Reading the interface of a minibinder against a Xanthobacter protein

The target is an invasion associated locus B family protein from Xanthobacter, and the sequence shown may be one domain of it. Its binding site is a face of beta strands carrying both nonpolar and polar side chains, bordered by loops rich in acidic residues.

Target sequence: MLRPALAVATLLALAAPAAAQQKMIWHMQEYDDSAALVFGVPETEEVTIFFLCKPGTPGLTVQSVIGSKGLEKDADTRLILTAGSIKKSFAGKGIPNEESGSVDVEAPAQLADLKALAKAGGTLTIEVKGAKRGVSLSGIAPVAAKFEAACAKPKS

Starting binder, 66 residues: MKKNFSLSRLVRVMLRLIRDNGYTVREAAEEVASKVPGVDRLKAFILIYLAHRGEREEAEERRRRA

A model of the two together, with the target as the first chain:
């Protein structure tokens, strides 16, 4: 009577291979008065680097979330972005990032700088005070075009 | 109806918590995303980041004038 019920167990377990890895990609979002081009996990604050604009305002802001030892909050520092033969250096400031135990860098940038890096393709190397991290530029071109279009809109 | 008021007011509260109570921008963004339907964590993060940057820029401008 009760023995057939035993077989249930366990089974299944397995449909999913190891929990799916969260994939970082280039994506962009428009907001009420800004747009963001982001390398990170979509819809989350897991972001490696992002560019921001406000329509009707020239220029961009770039922020990189990489750790660097000895960088203090509000300290002047350089953010260096390299892709292929393109190397751009941005005068930035340290921003505290308590989640990573490090300091992020925020700097003014220009759309032309982003376009040159995206056109070079390959790997974007992000450098702050000698600490380096590479991210793929794969997939950036169409997303950067959408971002540029969003940045070009007149302000509301 | 004043639906827009609650997000704007929550953002102002979060900026105060960052300024006065040791919140990070990330912590403030997670709070906003948890309380406001339709605002994912990335949107909240960018929103708080921009608002906080605006406060920094305004404060710096006031110092230059003083």

The binder initially meets the site mainly through its third helix. Each variant is made from the working design, the best so far, and compared with it. All structures and binding outcomes here are computed, not measured.

What does Tyr49Arg do? In the binder's third helix, Tyr49 rests against target Phe50, Leu52 and Gln63 and hydrogen bonds to Gln63 and Glu106.

Prediction: The modelled interaction gets much stronger, and this becomes the working design. Arginine keeps the contacts with target Phe50 and Gln63 and adds a salt bridge to Asp104. Its long stem and charged tip probably suit this mixed nonpolar and acidic surface.

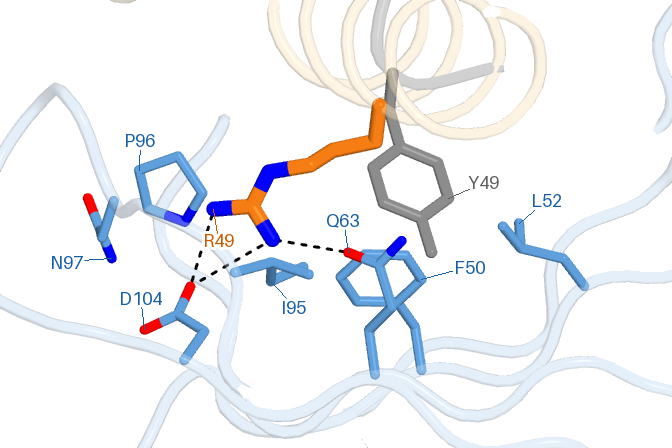
Tyr49Arg, with the old side chain gray, the new one orange, and target residues including Phe50, Gln63 and Asp104 blue. Throughout, dashed lines are the polar contacts of just the one model drawn; the text goes by what most predictions agree on, which may be fewer bonds.

How does Val13Ile/Ile48Lys/Arg49Gln fare? Binder Val13, in the first helix, and Ile48, in the third, have no steady target contacts, while Arg49 bridges to target Asp104.

Prediction: The combination is computed to be highly favorable, and all three mutations carry forward. Lys48 pairs with target Glu99, Gln49 hydrogen bonds to the backbone of target Pro96, and Ile13 still has no steady partner. Binder Phe5 also engages target Tyr31 and Asp32. These gains may outweigh the lost bridge, though no single mutation can be credited.

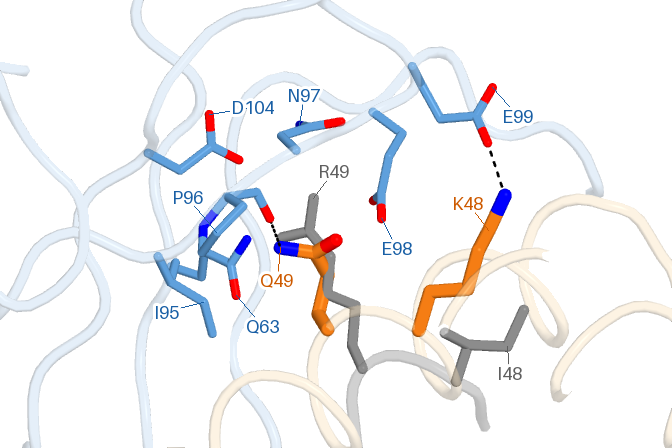
Arg49Gln and Ile48Lys with target Gln63, Pro96, Glu99 and Asp104.

What follows from Leu7Ile/Leu42Tyr/Lys48His? Binder Leu7, in the first helix, touches target Tyr31, Ser34 and Leu52. Leu42, in the binder's third helix, sits against target Gln29, Val38, Glu43 and Thr44, and Lys48 pairs with target Glu99.

Prediction: This set is predicted to diminish binding sharply and is dropped. No reliable bound arrangement emerges. Tyrosine may crowd its neighbors, and mostly uncharged histidine may forfeit the salt bridge, but the causes cannot be separated.

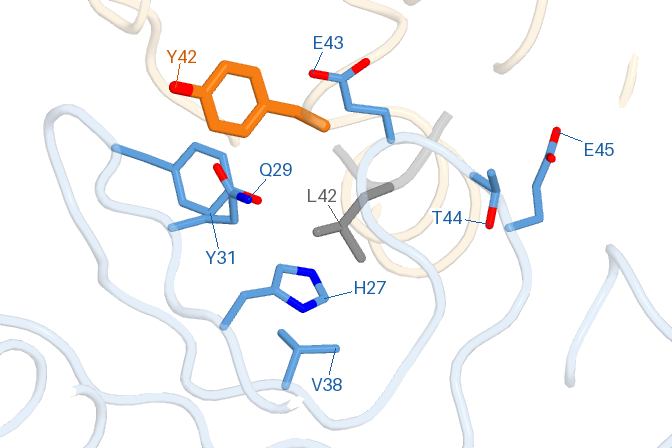
Leu42Tyr with target Gln29, Val38, Glu43 and Thr44.

What about Ile46Leu/Lys48Arg/His52Arg, all in the third helix? Ile46 touches target Tyr31, Lys48 pairs with target Glu99, and His52 lies against target Ile95, Pro96 and Glu98, hydrogen bonding to the last.

Prediction: Modelled binding is about the same, so the working design stays. Leu46 adds target Phe50, Arg48 keeps its bridge, and Arg52 forms one with target Glu98. Contacts lost with target Leu52 and Gln29 may offset these gains.

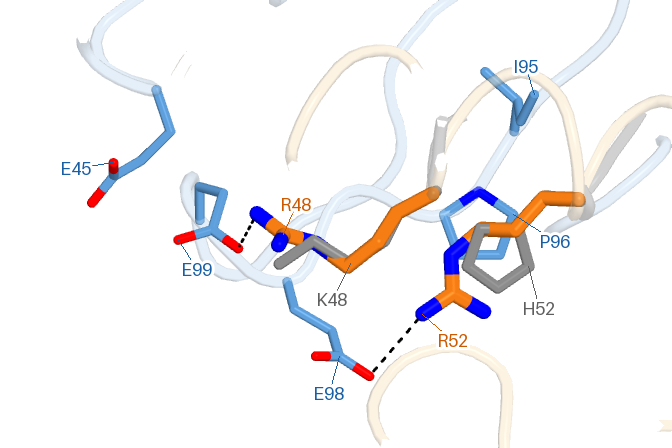
His52Arg and Lys48Arg with target Ile95, Pro96, Glu98 and Glu99.

How does Phe5Gln affect the binder's opening loop? Phe5 leans on target Tyr31, and its backbone hydrogen bonds to target Asp32.

Prediction: The mutation is computed to be neutral and is not kept. Gln5 only grazes Asp32, but binder Ser6 and Ser8 gain contacts with target Asp33 and Lys54 respectively, which may compensate.

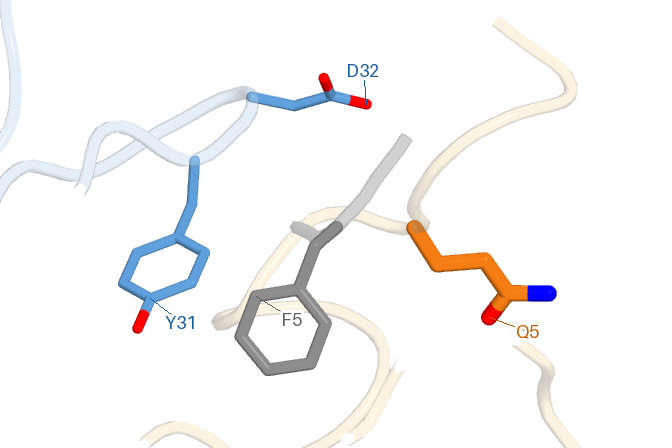
Phe5Gln with target Tyr31 and Asp32.

What does Lys48Arg do alone? The binder's lysine forms a salt bridge with target Glu99.

Prediction: The modelled interaction hardly changes, and lysine stays. Arginine makes the same bridge, and binder Arg26 also reaches Glu99. Either positive side chain appears to serve here.

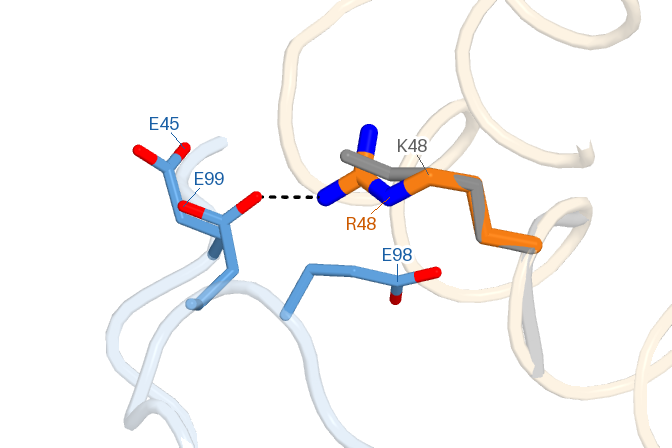
Lys48Arg with target Glu45, Glu98 and Glu99.

Where does Ser6Tyr/Ser8Lys/Lys43Leu lead? Both binder serines, around the start of the first helix, hydrogen bond to target Asp33. Lys43, in the third helix, touches target Tyr31.

Prediction: The variant is computed to be very unfavorable and is discarded, with no dependable placement on the target. Bulky replacements may disrupt the close approach that the serines allow to Asp33, though none of the three mutations is tested alone.

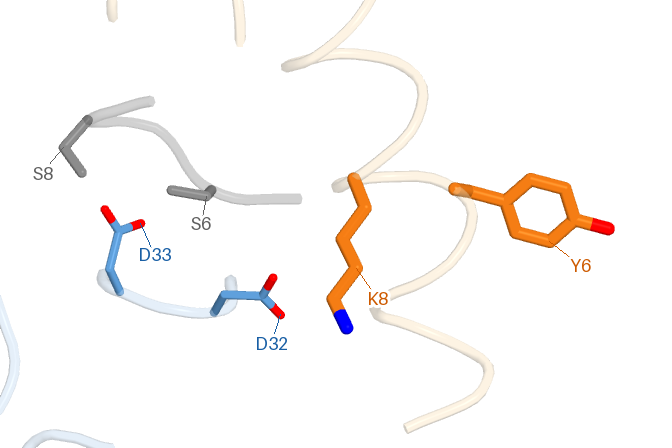
Ser6Tyr and Ser8Lys, laid onto the earlier design's pose, with target Asp32 and Asp33.

What happens with Arg53Met? This third-helix arginine touches target Thr61 and forms a salt bridge with target Glu106.

Prediction: Expected binding stays level, and arginine is retained. Methionine loses the bridge but lies against target Ile95 and Glu106, while binder Ile46 reaches target Phe50. Nonpolar contact may substitute for the charge pair.

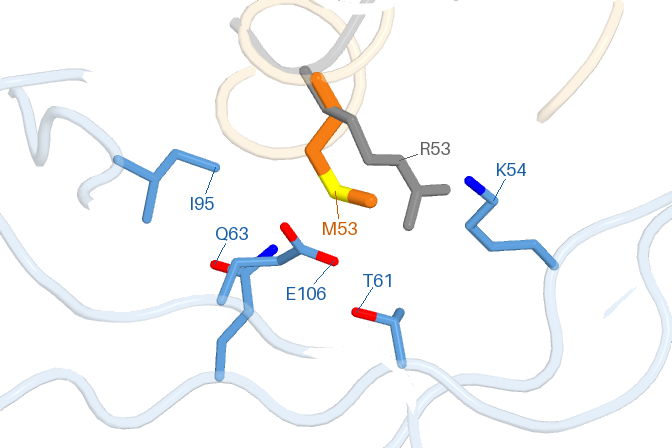
Arg53Met with target Thr61, Ile95 and Glu106.

How does Asn4Tyr compare? In the binder's opening loop, Asn4 only brushes target Asp32.

Prediction: No real change in binding is predicted, and the mutation is left behind. Tyrosine makes equally scant contact, suggesting that its ring finds little to rest on.

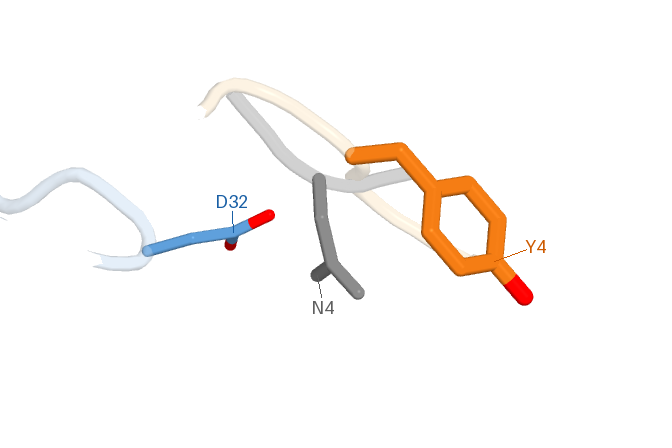
Asn4Tyr with target Asp32.

What comes of Leu7Val/Ser8Asn/Gln49His? Binder Leu7 touches target Tyr31, Ser34 and Leu52; binder Ser8 hydrogen bonds to target Asp33; and Gln49 meets target Gln63 and Pro96.

Prediction: The computed effect is neutral, leaving the working design in place. Val7 loses Leu52, while Asn8 hydrogen bonds to target Asp33 and Lys54. His49 trades the Pro96 hydrogen bond for one to Gln63 and touches target Ile95 and Asp104. The replacements seem to fill much the same roles.

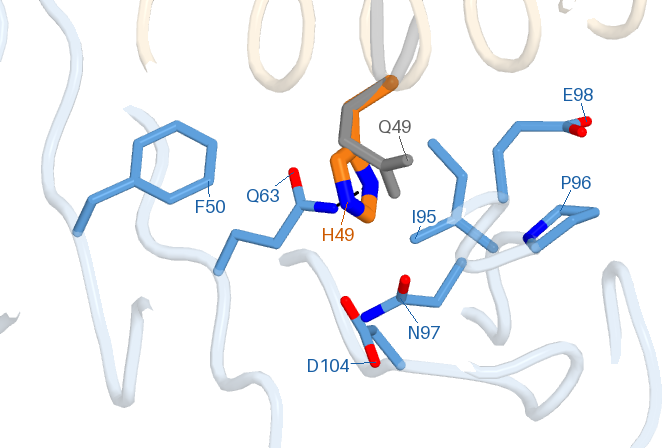
Gln49His with target Gln63, Ile95, Pro96 and Asp104.

What is the effect of Arg26Met? From the binder's second helix, Arg26 makes marginal contact with target Glu98.

Prediction: Modelled binding holds steady, and methionine is not adopted. It settles against Glu98, so a positive charge here appears dispensable.

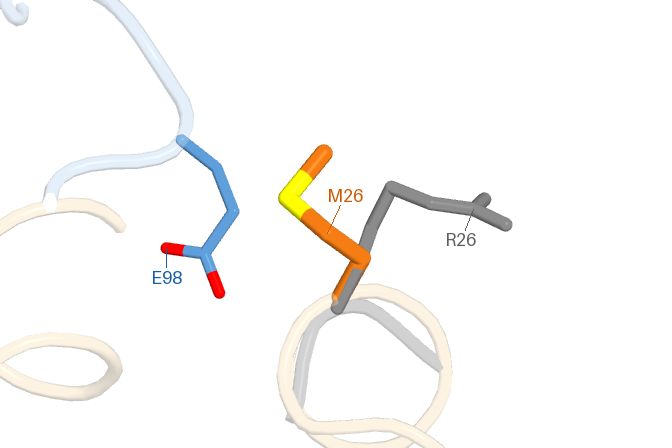
Arg26Met with target Glu98.

How does Lys43Ala/Lys48Arg/Gln49Arg turn out? Along the third helix, Lys43 touches target Tyr31, Lys48 pairs with target Glu99, and Gln49 meets target Gln63 and Pro96.

Prediction: This set is predicted to boost binding and becomes the working design. Ala43 still touches Tyr31, and Arg48 bridges to both target Glu98 and Glu99. Arg49 pairs with target Asp104 and contacts Phe50, Gln63 and Ile95. The binder's first two residues also gain contacts. Since Lys48Arg alone is neutral, the benefit probably involves the other mutations or their combination.

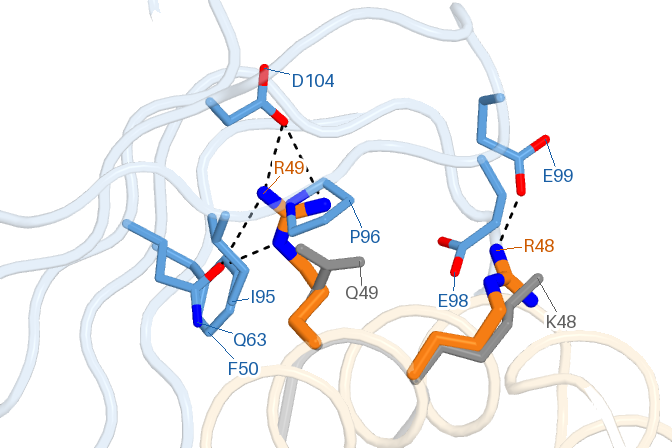
Gln49Arg and Lys48Arg with target Phe50, Gln63, Glu98, Glu99 and Asp104.

What does Leu42Glu bring? Binder Leu42 rests on target Val38, Glu43 and Thr44, with a backbone hydrogen bond to Glu43.

Prediction: The modelled interaction is essentially unchanged, and leucine stays. Glutamate gives up Val38 and the backbone bond but hydrogen bonds to target His27, perhaps an even exchange.

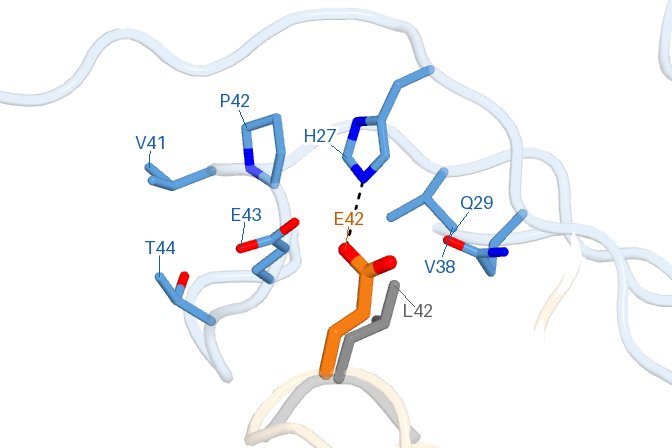
Leu42Glu with target His27, Val38, Glu43 and Thr44.

What about Arg9Pro/Ile13Glu/Asn21Glu? All three positions lie in the binder's first helix, without steady target contacts.

Prediction: Binding is computed to be much the same, and none is kept. Pro9 skims target Asp33, and neither glutamate finds a lasting partner, probably because these positions lie outside the main interface.

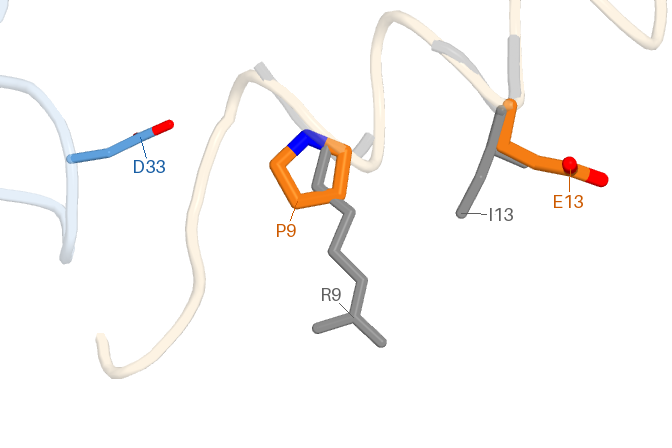
Arg9Pro and Ile13Glu with target Asp33.

How does Leu7Ala/Phe45Val/Arg48Asp fare? Binder Leu7 touches target Tyr31. In the third helix, Phe45 lies against target Glu45, Val47, Phe50 and Val65, and binder Arg48 bridges to target Glu98 and Glu99.

Prediction: The modelled interaction gets much weaker, and the variant is dropped. Ala7 loses Tyr31, Val45 reaches only target Glu45, and Asp48 puts a negative charge beside Glu98. Lost nonpolar contact and charge repulsion are both plausible causes, in unknown proportions.

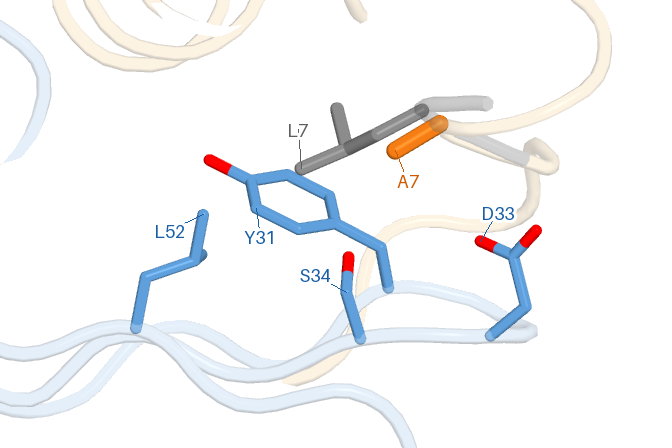
Leu7Ala with target Tyr31, Asp33, Ser34 and Leu52.

What results from Ala29Ile/Arg41Lys/Arg48Lys? Ala29, in the binder's second helix, has no steady target contact. In the third, Arg41 touches target Thr44 and pairs with target Glu45, while Arg48 bridges to target Glu98 and Glu99.

Prediction: Little change in binding is expected, so the working design stands. Ile29 finds no steady partner, Lys41 keeps its neighbors without the salt bridge, and Lys48 bridges only to Glu99. The contacts do not explain why losing two bridges costs so little.

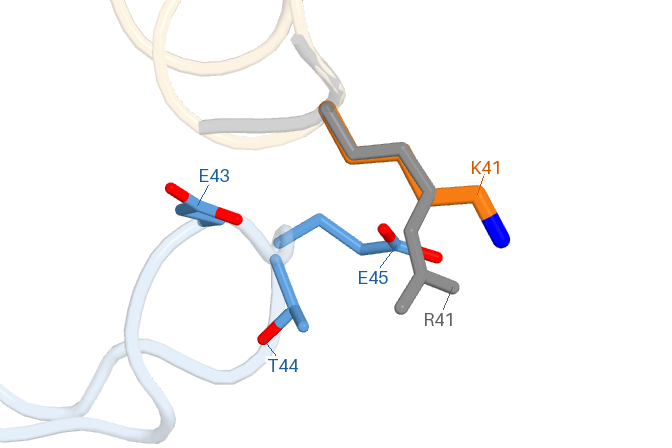
Arg41Lys with target Glu43, Thr44 and Glu45.

The best design overall comes from the Lys43Ala/Lys48Arg/Gln49Arg variant. It differs from the start by Val13Ile/Lys43Ala/Ile48Arg/Tyr49Arg and is predicted to bind far better, with a confidently modelled interface.

Final binder: MKKNFSLSRLVRIMLRLIRDNGYTVREAAEEVASKVPGVDRLAAFILRRLAHRGEREEAEERRRRA

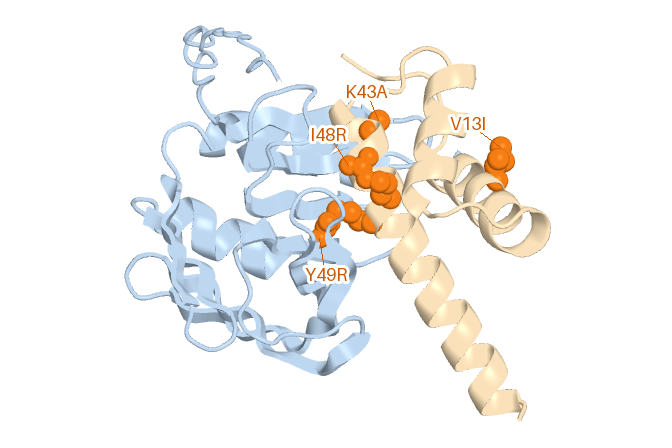
The final complex, with the target pale blue, the binder pale orange, and side chains that differ from the start as orange spheres.

The predictions favor a third helix that offers positive charges to the target's acidic residues. Binder position 48 suits lysine or arginine, facing target Glu98 and Glu99. Arginine at binder position 49, reaching target Asp104, is strongly favored over tyrosine, although glutamine and histidine also serve in combination with other mutations.

Nonpolar contacts accompany these charges: binder Phe45 meets target Val47, Phe50 and Val65, while binder Leu7 and Ile46 meet target Tyr31. Small polar side chains at binder positions 6 and 8 supply hydrogen bonds to target Asp33. Binder positions 4, 5, 26, 42 and 53 each tolerate the single replacement tried, and alanine suffices at 43.

The predictions argue against combinations that put bulky residues at binder positions 6 and 8, join tyrosine at 42 with histidine at 48, or shrink 7 and 45 while making 48 acidic. Each warning comes from a triple mutation, so it applies most firmly to the whole set.